The target is a bacterial plasmid stabilization protein.

Target sequence: MTVQFHPDAELEFKKAIEYYEQQERGLGIKFSGEVKRVLERIRINPTAWTSISKNLRRSLTNRFPYGILYHYSEANNIIYVVAVMHLHKEPKYWRDRME

Starting antibody Fv, with heavy (HC) and light (LC) chains each numbered sequentially: VH: EVQLVQSGAEVKKPGESLKISCKGSGYSFKSLRISWVRQMPGKGLEWMGFIYIYKSYTNYAPSFQGQVTISADKSISTAYLQWSSLKASDTAMYYCARIRWKDFTDFFDSWGQGTLVTVSS VL: DIQMTQSPSSLSASVGDRVTITCRASQSIGINLAWYQQKPGKAPKLLIYAASTLQSGVPSRFSGSGSGTDFTLTISSLQPEDFATYYCQQRNSFRFTFGQGTKVEIK

Backbone model:
């Protein structure tokens, strides 16, 4: 099972790590670790989380106000991360990433 | 459709600076990403790095980090590749290419015509 | 970083031949692989993206297959205009890598 990021989602992830590291040394590492654990749970059972629309699902981090928006391609055995989204962002700001 | 037009060929001496350009047209500006690709004489393609023109983010291949500067002027949709001090080994063809996201993959769907840079004593 | 190994590095073929070029990634890249054709003195031209999706305007004699680490470009019946160098290209984590290239020459 392969995990791939939309480039904007990868940039969101990188910028969020930098933000948390600036708030407290080591916090960016904790955030990154939690996102990676969420992705690993998705790899084990890609359909376990609630669909938010056709072909899209969201899994939440525990200690951070972030959700991982993803698409599971069963045909290709790939998980596509569409957004690493702060939960206070506008709904569907990621829509053009589903091109 | 996207069109990329590069600046003209350059003949330089070692130690001189150089900035070449890649101007894009015919696309949405808010997601424009431009790669630079080097091709040394008789050699293959080497990815150098890319820039998100409107997000002010650059990323470099490890072998090019610190060797070149990739920048942009978003007011004219133009990406730049820049050397502070050219070496003879910088003699190559340099392409710019647009990174397209489609079907959950990235690829280079539009290429500039190339800029030949010749560095010789 | 992910290394891409193309084989063969060159081949000679006749018009009408079936040609197969392979590309291997050092780790899984899913289907994030593209194929390009480059003729001397010209910019590369996209042939295939997403491992198997043919770019608009590319002849149907070109096809791509594979996922994960092993990928193939096939030309079912080589034409005179197909004598060129072919490159695969992957993307992972903001970084792109080209294969070394495969030169297809007239026999």
């Amino acid at each position: 099972m392969t995990v791939q990021f939309h480039p904007d989602a990868e940039l969101e992830f990188k910028k969020a790590i930098e933000y948390y590291e600036q708030q407290e040394r080591g916090l960016g590492i904790k955030f990154s670790g939690e996102v990676k654990r969420v992705l690993e749970r998705i790899r084990i059972n890609p359909t376990a989380w609630t669909s938010i629309s056709k072909n899209l699902r969201r899994s939440l981090t525990n200690r951070f106000p972030y959700g991982i928006l993803y698409h599971y391609s069963e045909a290709n055995n790939i998980i596509y991360v569409v957004a690493v989204m702060h939960l206070h962002k506008e709904p569907k700001y990621w829509r053009d990433r589903m091109e | 459709e996207v069109q990329l037009v590069q600046s003209g060929a350059e003949v330089k001496k070692p130690g001189e600076s150089l900035k070449i350009s890649c101007k894009g047209s015919g696309y949405s500006f808010k997601s424009l990403r431009i790669s630079w690709v080097r091709q040394m004489p008789g050699k293959g393609l080497e990815w150098m790095g890319f820039i998100y023109i409107y997000k002010s983010y650059t990323n470099y291949a490890p072998s090019f980090q610190g060797q070149v500067t990739i920048s942009a002027d978003k007011s004219i949709s133009t990406a730049y590749l820049q050397w502070s001090s050219l070496k003879a080994s910088d003699t190559a063809m340099y392409y710019c290419a647009r990174i397209r996201w489609k079907d959950f993959t990235d690829f280079f769907d539009s290429w500039g015509q190339g800029t030949l840079v010749t560095v010789s004593s | 970083d992910i290394q891409m190994t193309q084989s063969p590095s060159s081949l000679s073929a006749s018009v009408g031949d079936r040609v197969t070029i392979t590309c291997r990634a050092s780790q899984s890249i899913g289907i994030n692989l593209a194929w390009y054709q480059q003729k001397p003195g010209k910019a590369p031209k996209l042939l295939i993206y997403a491992a198997s999706t043919l770019q608009s305007g590319v002849p149907s004699r070109f096809s791509g297959s594979g996922s994960g680490t092993d990928f193939t470009l096939t030309i079912s019946s080589l034409q005179p205009e197909d004598f060129a160098t072919y490159y695969c290209q992957q993307r992972n984590s903001f970084r792109f890598t080209f294969g070394q290239g495969t030169k297809v020459e007239i026999k």

All structures and binding outcomes here come from computed models of the complex, not from measurement.

## Mutant 1: LC I29M

LC Ile29, in CDR-L1, hydrogen-bonds to target Gln4 through its backbone. Judged against the starting design, I29M confers improved predicted binding. Methionine keeps the backbone bond, while HC Tyr57 loses its hydrogen bond to target Lys14, so the contacts do not explain the gain. This mutant becomes the working design.

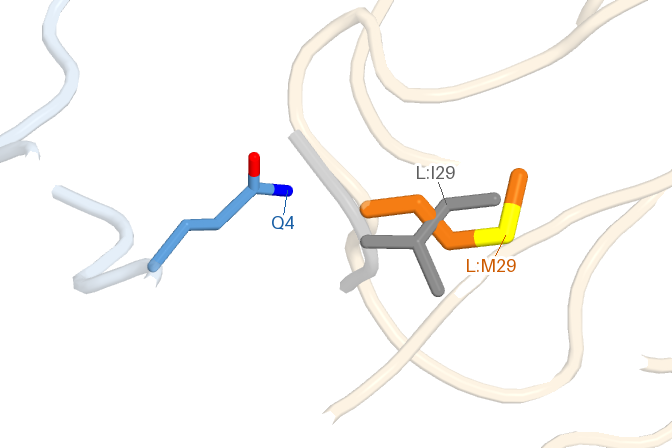
LC I29M beside target Gln4, with the old side chain in gray, the new one in orange and the target in blue. Here and below, any dashes link polar atoms that lie close in one sampled model; the text goes by what most predictions agree on, which may be fewer bonds.

## Mutant 2: LC F94V

LC Phe94, in CDR-L3, rests against target Pro7, Glu10, Leu11 and Lys14. Benchmarked against the working design, F94V ranks far lower for predicted binding and is dropped. No reliable complex emerges. The short, branched valine probably cannot cover the helix surface that the ring reaches.

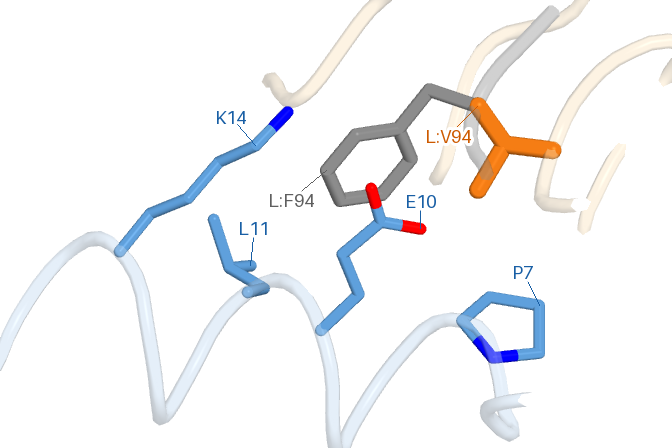
LC F94V with target Pro7, Glu10, Leu11 and Lys14.

## Mutant 3: HC Y52D

HC Tyr52, in CDR-H2, hydrogen-bonds to the target backbone at Pro7 and Asp8 and to the Asp8 side chain, and leans on Leu11. Status of Y52D: predicted affinity is about level with the working design. Aspartate gives up those contacts and puts a like charge near target Asp8, suggesting that the tyrosine contributes less than its contacts imply. Tyr52 stays.

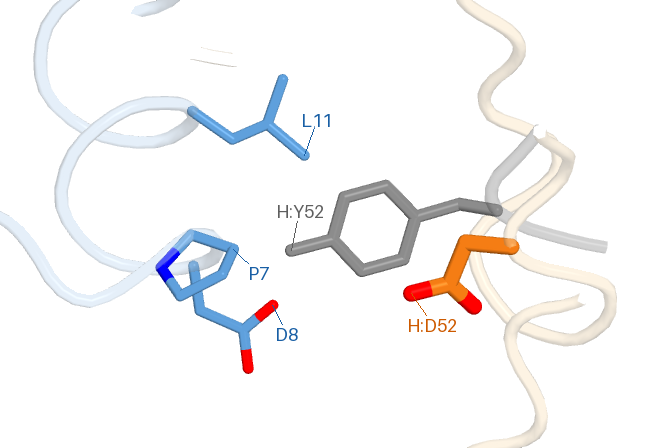
HC Y52D with target Pro7, Asp8 and Leu11.

## Mutant 4: HC R100F

HC Arg100, in CDR-H3, forms a salt bridge with the target's terminal Glu99. The R100F variant is predicted to be a weaker binder than the working design. Phenylalanine finds no lasting contact, and the antibody docks differently. Losing the charge pair may remove a restraint on its orientation. Arg100 is kept.

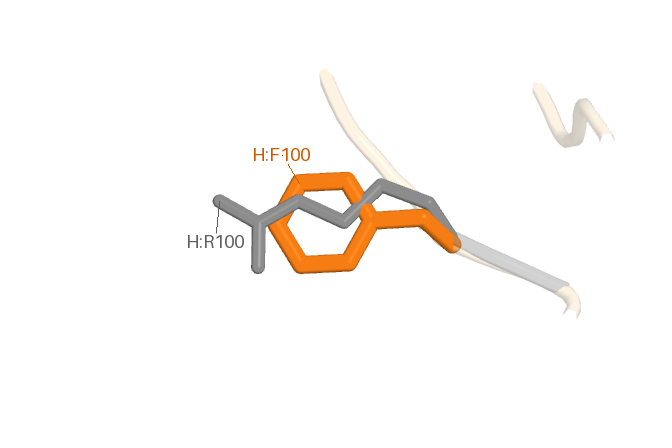
HC R100F, with the old binder laid onto the new pose and no target residue near enough to draw.

## Mutant 5: HC Y52F

This mutation removes the hydroxyl of HC Tyr52, which bonds to target Pro7 and Asp8, and leaves the ring that meets Leu11. Judged against the working design, Y52F confers essentially no change in predicted binding. Phenylalanine only grazes target Asp8, so the hydrogen bonds appear dispensable. The mutation is not carried forward.

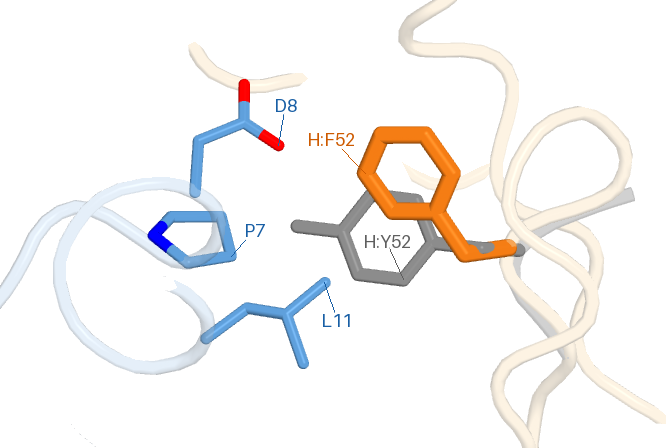
HC Y52F beside target Pro7, Asp8 and Leu11.

## Mutant 6: HC R33K, HC R100K, LC I31L

HC Arg33, in CDR-H1, lies against target Pro7, HC Arg100 pairs with target Glu99, and LC Ile31 contacts target Asn76. Benchmarked against the working design, the R33K, R100K and I31L variant ranks far lower for predicted binding and is discarded. Its placement on the target is uncertain. Every charge is preserved, which points to side-chain shape or hydrogen-bond geometry, but no single mutation can be blamed.

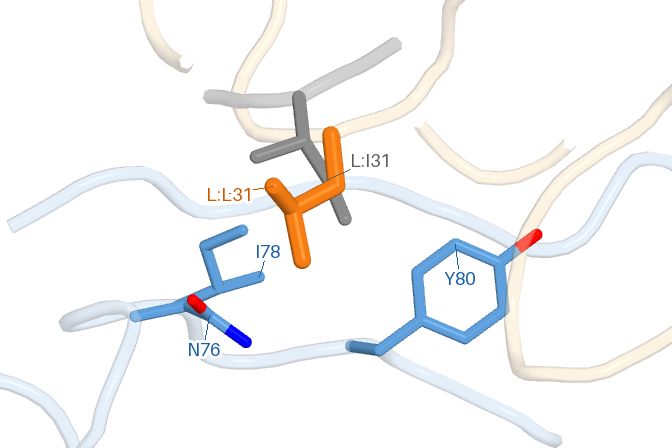
LC I31L with target Asn76, Ile78 and Tyr80.

## Mutant 7: HC Y52T, HC K55Y, LC N32H

HC Tyr52 contacts target Pro7, Asp8 and Leu11, HC Lys55 forms a salt bridge with Asp8, and LC Asn32 brushes target Gln4. Status of Y52T with K55Y and N32H: predicted affinity is greatly diminished versus the working design. The model gives no dependable binding mode. The loss of the lysine's charge may contribute, though the effects cannot be separated. None is kept.

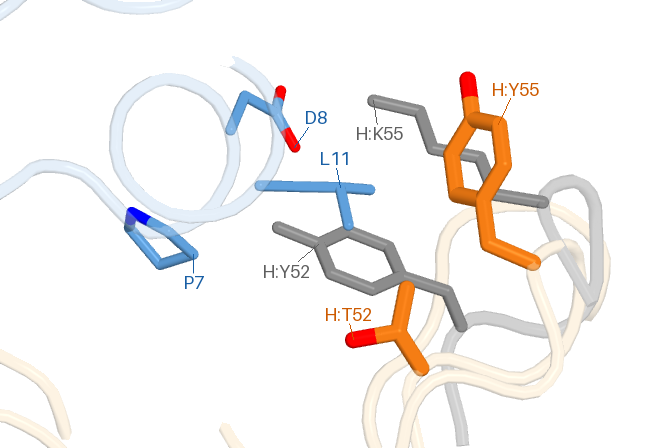
HC Y52T and K55Y with target Pro7, Asp8 and Leu11.

## Mutant 8: HC Y52R

A long, positive side chain replaces HC Tyr52 next to target Pro7, Asp8 and Leu11. The Y52R variant is predicted to be a much weaker binder than the working design and is set aside. Despite the nearby aspartate, no credible complex forms. Arginine may be hard to accommodate in a region that already holds the positive HC Arg33 and Lys55.

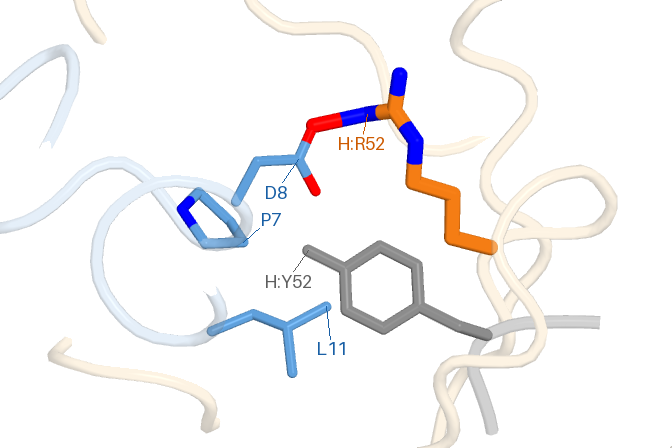
HC Y52R near target Pro7, Asp8 and Leu11.

## Mutant 9: HC W101R

HC Trp101, in CDR-H3, sits against target His6 and Pro7 and hydrogen-bonds to the backbone of target Arg97. Judged against the working design, W101R confers sharply diminished predicted binding. The antibody cannot be placed reliably. The flat indole bridges segments from both ends of the target chain, which a flexible, charged arginine probably cannot do. Trp101 stays.

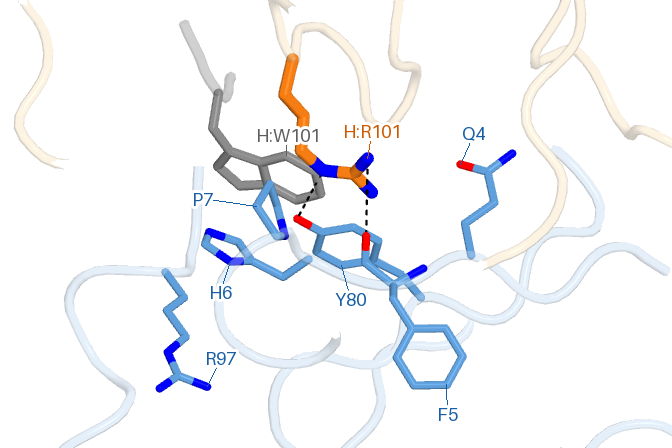
HC W101R among target residues including His6, Pro7 and Arg97.

## Mutant 10: HC W101L, HC F104W, LC G30F

HC Trp101 meets target His6, Pro7 and Arg97, while HC Phe104 nestles against target His71, Tyr80 and Met98. LC Gly30 skims target Gln4 and Ile78. Benchmarked against the working design, the W101L, F104W and G30F variant ranks far lower for predicted binding and is dropped. There is no trustworthy structure to inspect. Shrinking one side chain while enlarging the others plausibly spoils the fit, but their individual shares are unknown.

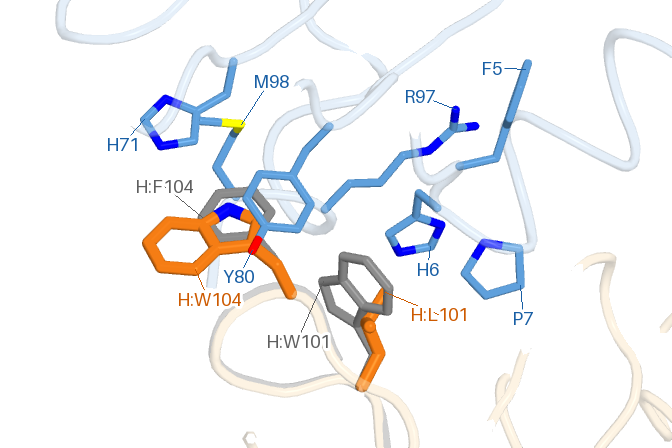
HC F104W and W101L laid onto the earlier design's pose, with target residues including His6, Pro7, His71, Tyr80 and Met98.

## Mutant 11: HC R33N

HC Arg33, which lies against target Pro7, now changes alone. Status of R33N: predicted affinity falls far below that of the working design. The binding mode is unresolved. Asparagine may be too short to reach the proline ring, and it also lacks arginine's charge. Arg33 is retained.

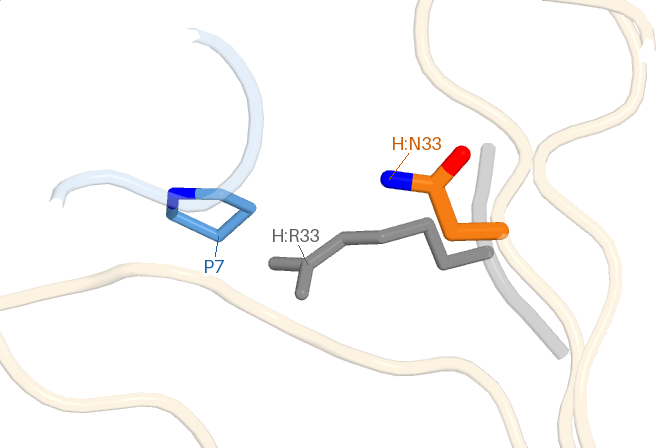
HC R33N beside target Pro7.

## Mutant 12: HC Y52S

Serine replaces HC Tyr52, removing the ring that reaches toward target Pro7, Asp8 and Leu11. The Y52S variant is about the same as the working design in predicted binding and is not adopted. Serine makes no persistent contact with the target. Together with the aspartate and phenylalanine results, this suggests that the interface does not depend on contacts from this side chain.

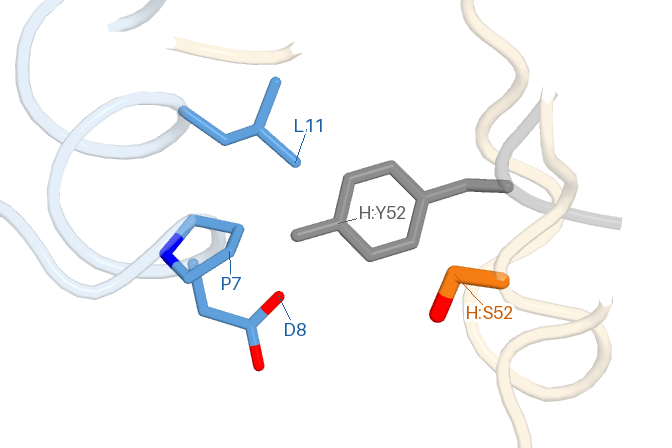
HC Y52S with target Pro7, Asp8 and Leu11.

## Mutant 13: LC N32Q

LC Asn32, in CDR-L1, makes only glancing contact with target Gln4. Judged against the working design, N32Q confers greatly improved predicted binding. Glutamine's contact is also marginal, so the modelled contacts do not account for the gain. Its extra methylene may bring the amide within easier reach of the target strand. N32Q joins the working design.

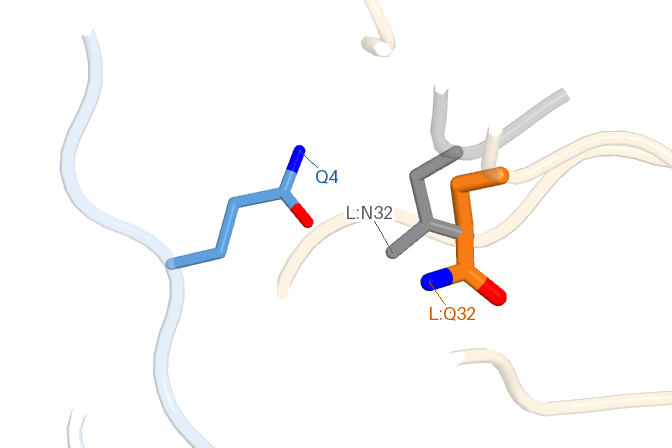
LC N32Q beside target Gln4.

## Mutant 14: HC D103K, LC M29H, LC F94M

HC Asp103 shares a backbone-to-backbone hydrogen bond with target Glu99, and the LC Met29 backbone bonds to target Gln4. LC Phe94 covers target Pro7, Glu10, Leu11 and Lys14. Benchmarked against the working design, the D103K, M29H and F94M variant ranks higher for predicted binding, and all three mutations are carried forward.

Both backbone bonds persist, and LC Met94 keeps the helix contacts except Lys14. Methionine may supply the reach that valine lacks, and lysine may suit the acidic target Glu99 better than aspartate does, although no salt bridge appears. The gain cannot be assigned to any one mutation.

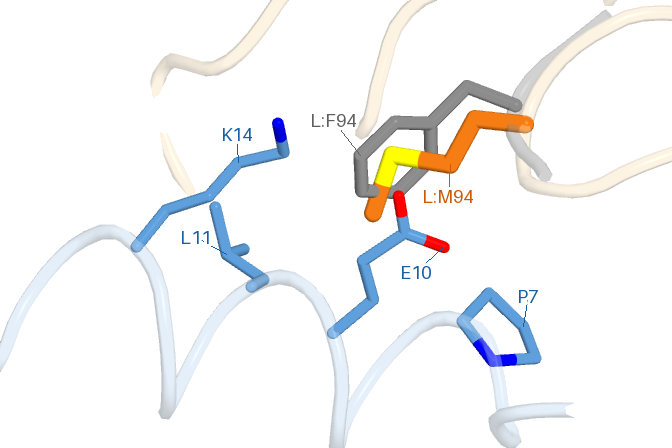
LC F94M with target Pro7, Glu10, Leu11 and Lys14.

## Mutant 15: LC H29I, LC Q32N, LC F96Y

In the updated working design, LC Gln32 hydrogen-bonds to target Gln4, as does the LC His29 backbone. LC Phe96 has no consistent target contact. Status of H29I with Q32N and F96Y: predicted affinity is greatly diminished, and the working design stands.

LC Ile29 keeps the backbone bond, Asn32 only brushes target Gln4, and Tyr96 finds no stable partner. LC Ile31 gains contact with target Asn76, and LC Met94 trades target Leu11 for Lys14. The lost hydrogen bond is a plausible contributor, but this mutant does not isolate it.

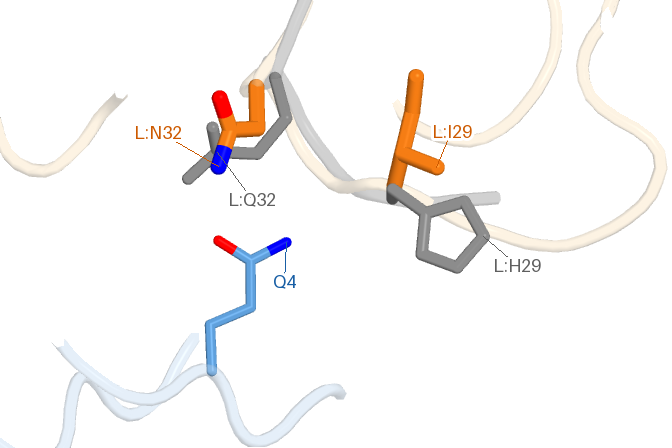
LC H29I and Q32N beside target Gln4.

## Mutant 16: LC S93Y

LC Ser93, in CDR-L3, hydrogen-bonds to target Glu10. The S93Y variant is predicted to be a much weaker binder than the working design. Tyrosine presses against target Phe5 and Glu10, but the serine's bond disappears, as does the bond from LC Gln32 to target Gln4. The bulky ring probably disturbs polar contacts worth more than the added packing. Ser93 stays.

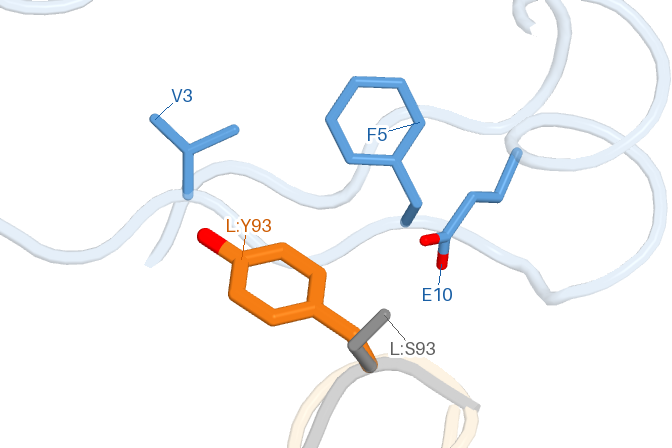
LC S93Y with target Val3, Phe5 and Glu10.

## Mutant 17: LC Q32N

LC Gln32, hydrogen-bonded to target Gln4, reverts to asparagine on its own. Judged against the working design, Q32N confers diminished predicted binding and is not kept. The shorter amide only grazes Gln4. LC Ile31 gains contact with target Asn76, and HC Tyr52 loses its packing against target Pro7. Side-chain length again seems to matter, and the milder loss than in mutant 15 suggests that H29I, F96Y or both add a cost there.

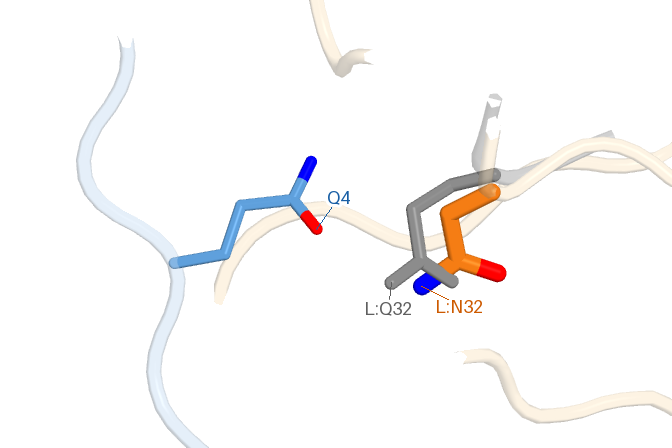
LC Q32N beside target Gln4.

## The resulting design

The best design is mutant 14, which carries HC D103K and LC I29H, N32Q and F94M relative to the start. It is predicted to bind far better than the starting antibody, with a confidently modelled interface.

Final sequence: VH: EVQLVQSGAEVKKPGESLKISCKGSGYSFKSLRISWVRQMPGKGLEWMGFIYIYKSYTNYAPSFQGQVTISADKSISTAYLQWSSLKASDTAMYYCARIRWKKFTDFFDSWGQGTLVTVSS VL: DIQMTQSPSSLSASVGDRVTITCRASQSHGIQLAWYQQKPGKAPKLLIYAASTLQSGVPSRFSGSGSGTDFTLTISSLQPEDFATYYCQQRNSMRFTFGQGTKVEIK

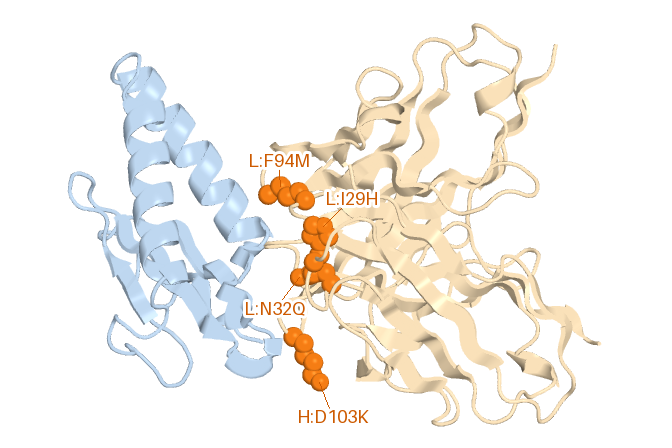
The whole final complex, with the target in pale blue, the binder in pale orange and side chains that differ from the start as orange spheres.

## What the target wants

Along the target's first strand and helix, the predictions favor polar side chains of suitable length: glutamine at LC 32 for target Gln4, the clearest single gain, and a small serine at LC 93 for target Glu10. They also favor a sizeable hydrophobic residue at LC 94, methionine or phenylalanine, and HC Arg33 against target Pro7.

In CDR-H3, they favor Trp101 spanning target His6, Pro7 and Arg97. HC Phe104 covers target His71, Tyr80 and Met98, but is never tested alone. Arginine is preferred to phenylalanine at HC 100, although its salt bridge is not among the final contacts. HC Lys103 and LC His29 bond through their backbones and are supported only as part of a combination.

HC 52 accepts aspartate, phenylalanine or serine without predicted gain. The predictions argue against arginine at HC 52 or 101, shortening HC 33, LC 32 or LC 94, and a bulky ring at LC 93.